Designing a nanobody against a Blastocystis thioredoxin domain-containing protein

The target is a thioredoxin domain-containing protein from Blastocystis, or possibly a single domain of it. The site brings together the start of its chain and later stretches of helix and loop, mixing nonpolar side chains with charges and exposed backbone.

Target sequence: MDYQKLFGATLASKNGPVPTSDLAGKVVGLYFSAHWCPPCRMFTPKLRQTYLQLKAAGKDFEVVFCSFDRSQRDFEEYFGTMPWLAVPFDREDLRQSLGNTFDVSGIPTLLLMDESGVYNSDGRTSVMMNPQGFPWK

Starting nanobody (VHH): EVQLQASGGGLVQPGGSLRLSCAASGIIVNHAPISWYRQAPGKQREVVATIKVTGRLEYQDSVEGRFTISRDMAKNTVYLQMNSLKPEDTAVYFCNARDIYDQEVEYWGQGTQVTVSS

Co-folded model of the target and the binder:
Amino acid sequence: MDYQKLFGATLASKNGPVPTSDLAGKVVGLYFSAHWCPPCRMFTPKLRQTYLQLKAAGKDFEVVFCSFDRSQRDFEEYFGTMPWLAVPFDREDLRQSLGNTFDVSGIPTLLLMDESGVYNSDGRTSVMMNPQGFPWK
Amino acid sequence: EVQLQASGGGLVQPGGSLRLSCAASGIIVNHAPISWYRQAPGKQREVVATIKVTGRLEYQDSVEGRFTISRDMAKNTVYLQMNSLKPEDTAVYFCNARDIYDQEVEYWGQGTQVTVSS
Repeated sequence: MDYQKLFGATLASKNGPVPTSDLAGKVVGLYFSAHWCPPCRMFTPKLRQTYLQLKAAGKDFEVVFCSFDRSQRDFEEYFGTMPWLAVPFDREDLRQSLGNTFDVSGIPTLLLMDESGVYNSDGRTSVMMNPQGFPWK
Repeated sequence: EVQLQASGGGLVQPGGSLRLSCAASGIIVNHAPISWYRQAPGKQREVVATIKVTGRLEYQDSVEGRFTISRDMAKNTVYLQMNSLKPEDTAVYFCNARDIYDQEVEYWGQGTQVTVSS
């Protein structure tokens, strides 16, 4: 999977934009979610816990949040609770195209991929039921 | 340059089987949704089966249970296994890939003829 073509040249972070090339060699969790979605707000803390544990263990794991929020303000409020990266909210074209590309029919959805492609389309269940199972291949 | 090469068509009796192959170059078959389409004489081209980037399979109702789409990453090829063929399956079959980086862009292969006749 070509991360720069999927996500564009830069991704949002709490500390300002970062180059998408930072994803090279990592397992990427593409996370479709929104602040208005109660199941998403229930899942996000679990994903956060797992993410922080894997980062502390030195695992090459990154999450890219693709927001279905309806305003920049709602996006910023929700993204503020997340320690990972996001597709920039002003790239509405990209956020919509990613949902179509991966046939996202509901949220929360967590896709697990590496440079060979998507290898787990049910990462939510993997994280909930087997948080110690990284990379969930 | 993306190229899709469809093959495996032929003449078969009702109830028979064929396997179509779509060999891809310039695109990796699990990096794009790949579909088989067919077009009977005088009719519009219609989607028959799709394998999504995630591996999810979708079929036209009239072929579900009889046709199976699959992919082989090592050969960079998508297959359509067609079983229990009927005369109404007679058509030119085409493979299609949609670019995941520019969703308005599609790639089409040349067709392969399937004829189901007694």

All structures and binding outcomes here come from computation, and none has been measured. Residues are numbered sequentially along each chain, without an antibody numbering scheme.

The nanobody initially uses all three binding loops. In CDR1, Asn30 and His31 hydrogen-bond to target backbone. In CDR2, Val53 and Thr54 rest against target Phe102, while Arg56 forms a salt bridge with target Asp103, and Glu58 brings a like charge near that aspartate. In CDR3, Ile100 meets target Met1 and Thr101, Tyr101 lies against target Asp2, Lys5 and Leu6, and Gln103 hydrogen-bonds to target Thr101. Each candidate is made from, and compared with, the best design so far, called the current lead.

1. Under His31Leu, interaction with the target is predicted to be favoured. The CDR1 histidine hydrogen-bonds to the backbone of target Met1 and Ser116, whereas leucine only brushes those residues and Gly117. The contacts do not explain the gain, though leucine may be easier to shield from water than a polar ring. This candidate becomes the current lead.

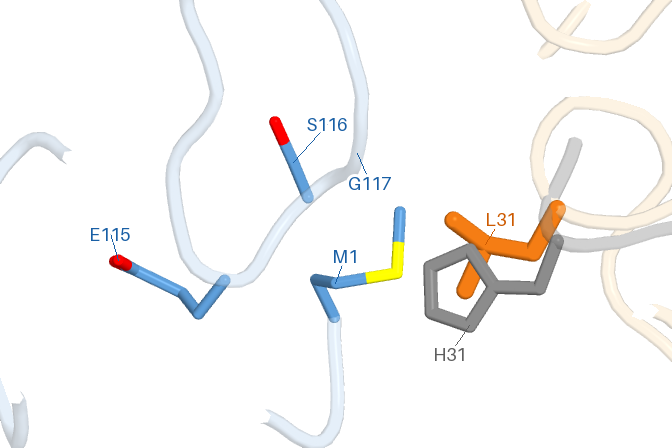
His31Leu beside target Met1, Glu115, Ser116 and Gly117, with the old side chain gray, the new one orange and target residues blue. The close-ups each come from a single predicted structure, whose polar contacts are dashed; only those that persist from model to model count as bonds in the text.

2. The Tyr101Pro variant shows greatly reduced predicted binding. The CDR3 tyrosine hydrogen-bonds to the backbone of target Asp2 and nestles against Asp2, Lys5 and Leu6. With proline, the nanobody cannot be placed reliably. Proline removes the aromatic side chain and restricts the backbone, and either could matter. Tyrosine stays.

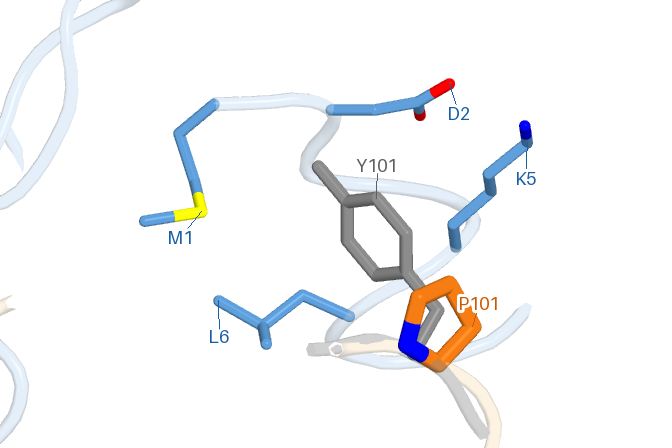
Tyr101Pro laid onto the earlier pose, with target Met1, Asp2, Lys5 and Leu6.

3. For Thr54Phe, predicted affinity is compromised. The small CDR2 threonine fits against target Phe102 and Ser121. A phenyl ring could in principle pair with the target's own, but no dependable binding arrangement emerges, perhaps for lack of room. The substitution is set aside.

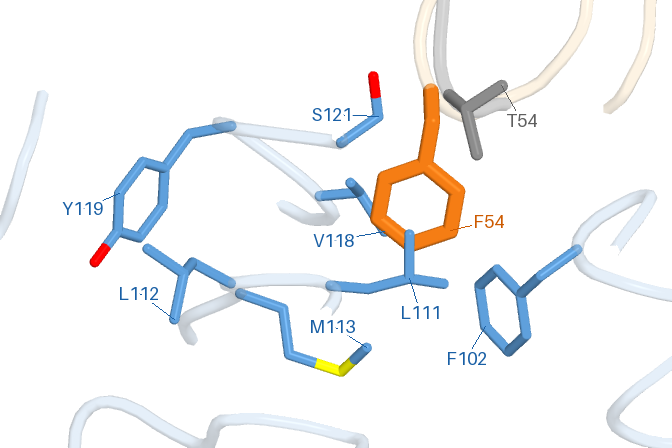
Thr54Phe laid onto the earlier pose, with target residues including Phe102, Val118, Tyr119 and Ser121.

4. According to the prediction, Arg56Lys binds about as well as the current lead. Lysine preserves the positive charge in CDR2, yet it loses the salt bridge to target Asp103 and finds no lasting partner. The bridge may be worth little, as is common for charge pairs exposed to water. The lead keeps arginine.

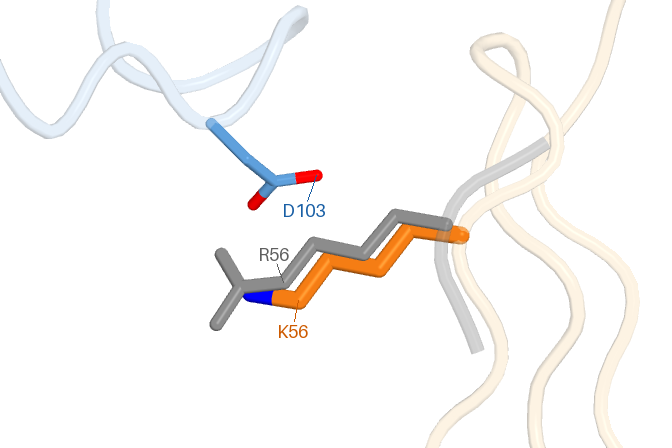
Arg56Lys beside target Asp103.

5. Set against the current lead, Gln103Leu roughly matches it in computed binding. The CDR3 glutamine's hydrogen bond to target Thr101 gives way to glancing contact with target Asn100 and Thr101, and binder Tyr101 stops packing against target Asp2. The hydrogen bond appears dispensable, but leucine brings no net benefit and is not adopted.

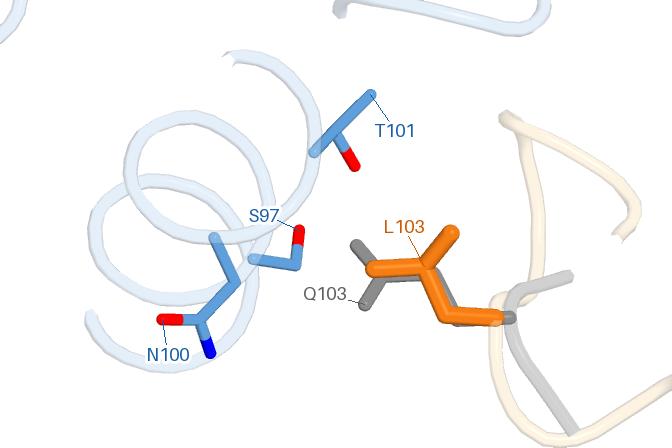
Gln103Leu beside target Ser97, Asn100 and Thr101.

6. The Val53Met variant is one to drop, as it is predicted to bind far worse. The CDR2 valine presses on target Phe102, while methionine leaves the complex without a trustworthy pose. Both are nonpolar, which suggests that valine's short, branched shape matters as well as its hydrophobicity.

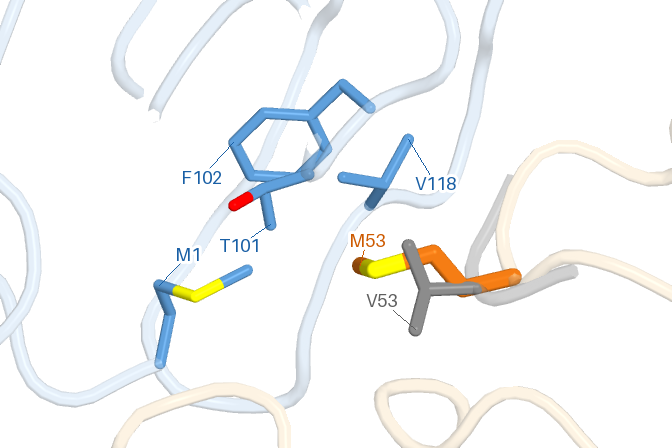
Val53Met beside target Met1, Thr101, Phe102 and Val118.

7. Under Thr54Trp, interaction with the target is expected to be strongly disfavoured. Threonine's fit against target Phe102 and Ser121 again gives way to an uncertain placement. Tryptophan is larger than phenylalanine and costs more, consistent with limited space at this CDR2 position. Threonine remains.

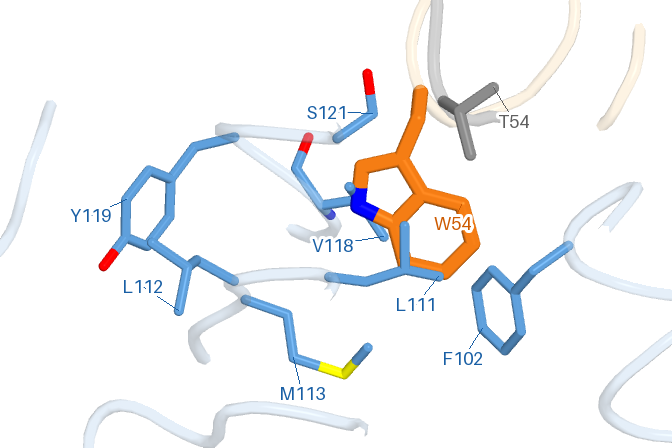
Thr54Trp laid onto the earlier pose, with target residues including Phe102, Val118, Tyr119 and Ser121.

8. The Arg56Gly variant shows essentially unchanged predicted binding. Glycine removes the side chain altogether, and with it the salt bridge to target Asp103. Together with the lysine result, this suggests that neither charge nor length matters much here: a visible contact need not be a valuable one. The current lead stands.

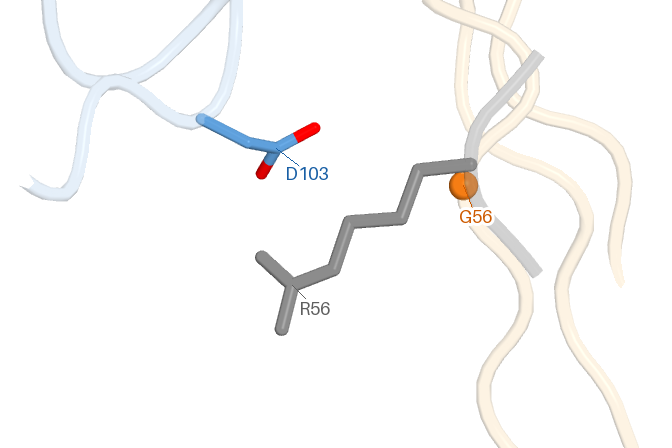
Arg56Gly beside target Asp103.

9. For Tyr101Phe, predicted affinity is severely compromised. Phenylalanine retains the ring that lies against target Asp2, Lys5 and Leu6, yet no reliable pose is found. Only the hydroxyl is missing, so that group seems important, plausibly through the hydrogen bond to the backbone of target Asp2. Tyrosine is retained.

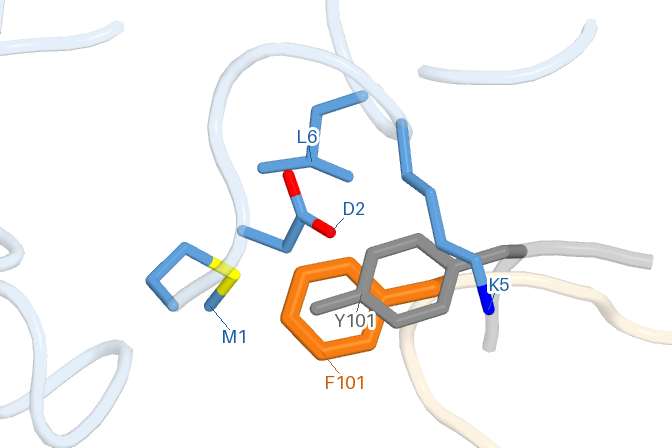
Tyr101Phe beside target Met1, Asp2, Lys5 and Leu6.

10. According to the prediction, Lys52Arg binds much like the current lead. The CDR2 lysine leans on target Asp103. Arginine keeps that contact, adds a salt bridge to it and hydrogen-bonds to the backbone of target Asn100. The cost of stripping water from these polar groups may offset the new bonds. Lysine stays.

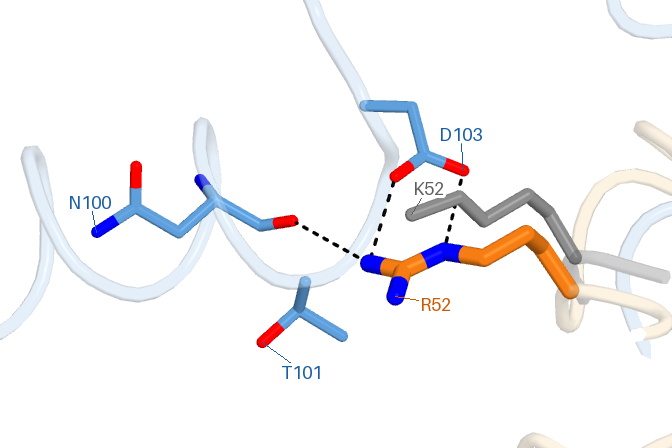
Lys52Arg beside target Asn100, Thr101 and Asp103.

11. Set against the current lead, Pro33Ser far outperforms it in predicted binding. Neither residue at this CDR1 position touches the target consistently, but contacts shift elsewhere. Binder Val53 gains packing against target Thr101, while Ile100 loses its packing there and Gln103 its hydrogen bond. Binder Asn30 also releases the backbone of target Ser116. These shifts do not readily explain the gain; replacing a rigid proline may let the loops settle more comfortably. This candidate becomes the current lead.

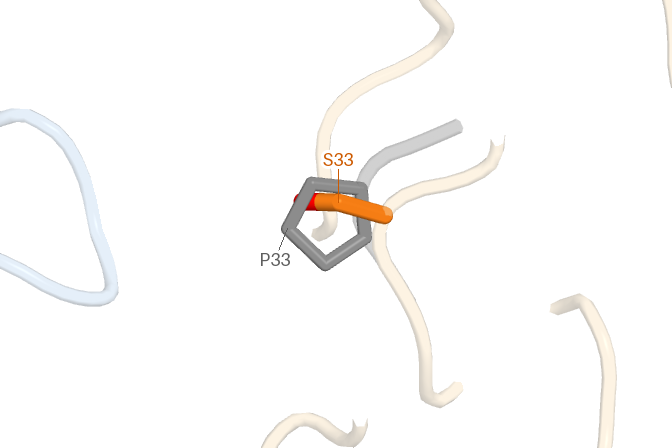
Pro33Ser, with no target residue near enough to be drawn.

12. The Tyr101Ala variant is dropped, with far weaker binding predicted. In the new lead, tyrosine still bonds to the backbone of target Asp2 and packs against Asp2, Lys5 and Leu6. Alanine's methyl group probably cannot fill either role, and the nanobody's placement becomes uncertain.

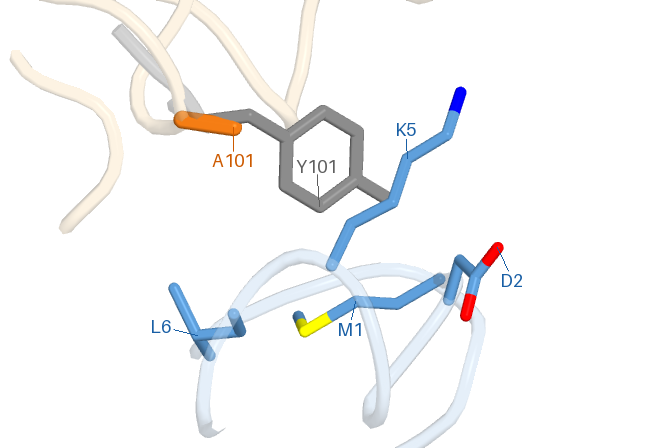
Tyr101Ala laid onto the earlier pose, with target Met1, Asp2, Lys5 and Leu6.

13. Under Ile100Phe, the modelled interaction is strongly disfavoured. In the current lead this CDR3 isoleucine sits against target Phe102, whereas the variant yields no convincing arrangement. A broad, rigid ring may not fit where a branched aliphatic chain does, echoing the larger side chains tried at binder positions 53 and 54. Isoleucine is kept.

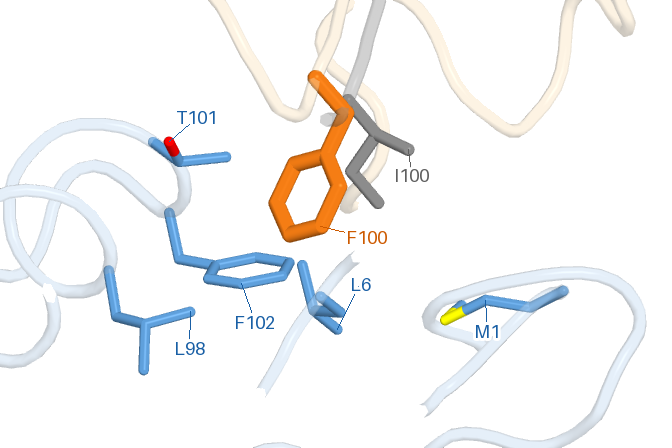
Ile100Phe laid onto the earlier pose, with target Met1, Leu6, Leu98, Thr101 and Phe102.

14. The Gly55Arg + Arg56Lys + Gln103Met variant shows improved predicted binding. In CDR2, Gly55 has no regular partner, but arginine reaches the backbone of target Val118 with a hydrogen bond and lies against target Tyr119. Position 56 by now makes no persistent contact with either side chain, and in CDR3 both Gln103 and Met103 rest on target Thr101. Arginine's reach and flat, hydrogen-donating tip offer a plausible explanation, but no candidate isolates that substitution. All three pass into the current lead.

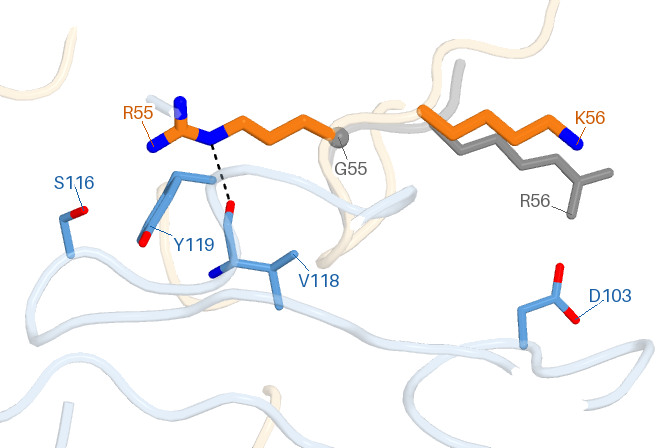
Gly55Arg + Arg56Lys beside target Asp103, Ser116, Val118 and Tyr119.

15. For Leu31Met, computed affinity is compromised. The CDR1 leucine now sits against target Met1, and methionine contacts both Met1 and Ser116. The extra contact does not explain the loss, although holding a more flexible chain still may cost more than it returns. Leucine stays.

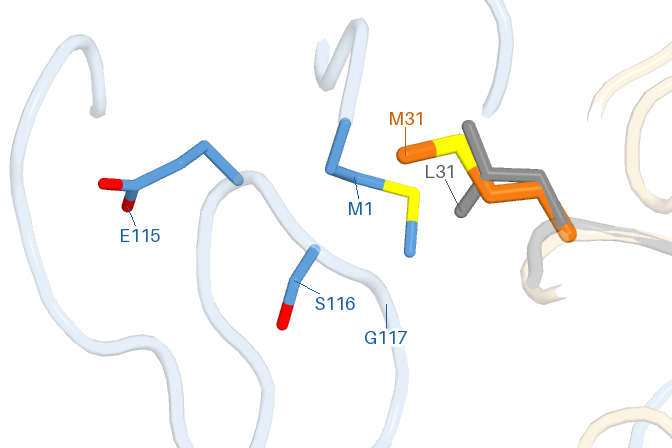
Leu31Met beside target Met1, Glu115, Ser116 and Gly117.

16. According to the prediction, Tyr101Gly binds far worse than the current lead. The hydrogen bond to target Asp2 and the packing along Asp2, Lys5 and Leu6 disappear, leaving glycine just grazing Lys5. Binder Ile100 picks up contact with target Leu6, apparently too little to compensate. The lead is unchanged.

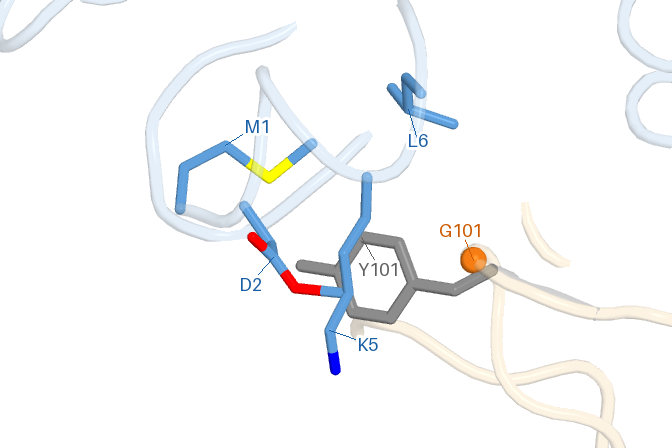
Tyr101Gly beside target Met1, Asp2, Lys5 and Leu6.

The best design overall is candidate 14, carrying His31Leu + Pro33Ser + Gly55Arg + Arg56Lys + Gln103Met. It is predicted to bind far better than the starting nanobody, and its interface is modelled with confidence.

Final sequence: EVQLQASGGGLVQPGGSLRLSCAASGIIVNLASISWYRQAPGKQREVVATIKVTRKLEYQDSVEGRFTISRDMAKNTVYLQMNSLKPEDTAVYFCNARDIYDMEVEYWGQGTQVTVSS

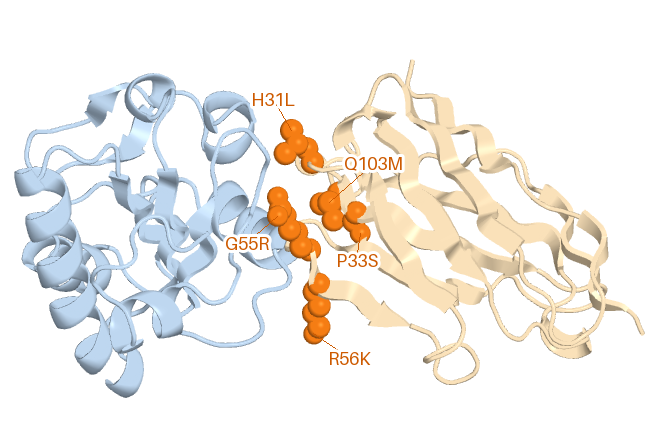
The whole final complex, with the target pale blue, the binder pale orange and side chains that differ from the start as orange spheres.

Against this target, the predictions favour a tyrosine at binder position 101, bonding to the backbone of target Asp2 and packing along Asp2, Lys5 and Leu6. Every replacement tried, even phenylalanine, fares far worse. Around target Phe102 they favour compact, branched side chains: binder Val53, Thr54 and Ile100.

In CDR1, the predictions prefer leucine to histidine or methionine at position 31, beside target Met1, and strongly prefer serine to proline at 33, probably through loop shape. They also favour binder Arg55, which reaches target Val118 and Tyr119, in combination with Lys56 and with Met103, which meets target Thr101.

The substitutions to avoid, on these predictions, are any loss of binder Tyr101, methionine at 53 and aromatic rings at 54 or 100. Salt bridges to target Asp103 seem to offer little leverage. Binder Lys52 makes one in the final model, with Glu58 still close by, but neither removing one at position 56 nor introducing one with Arg52 appreciably changes predicted binding.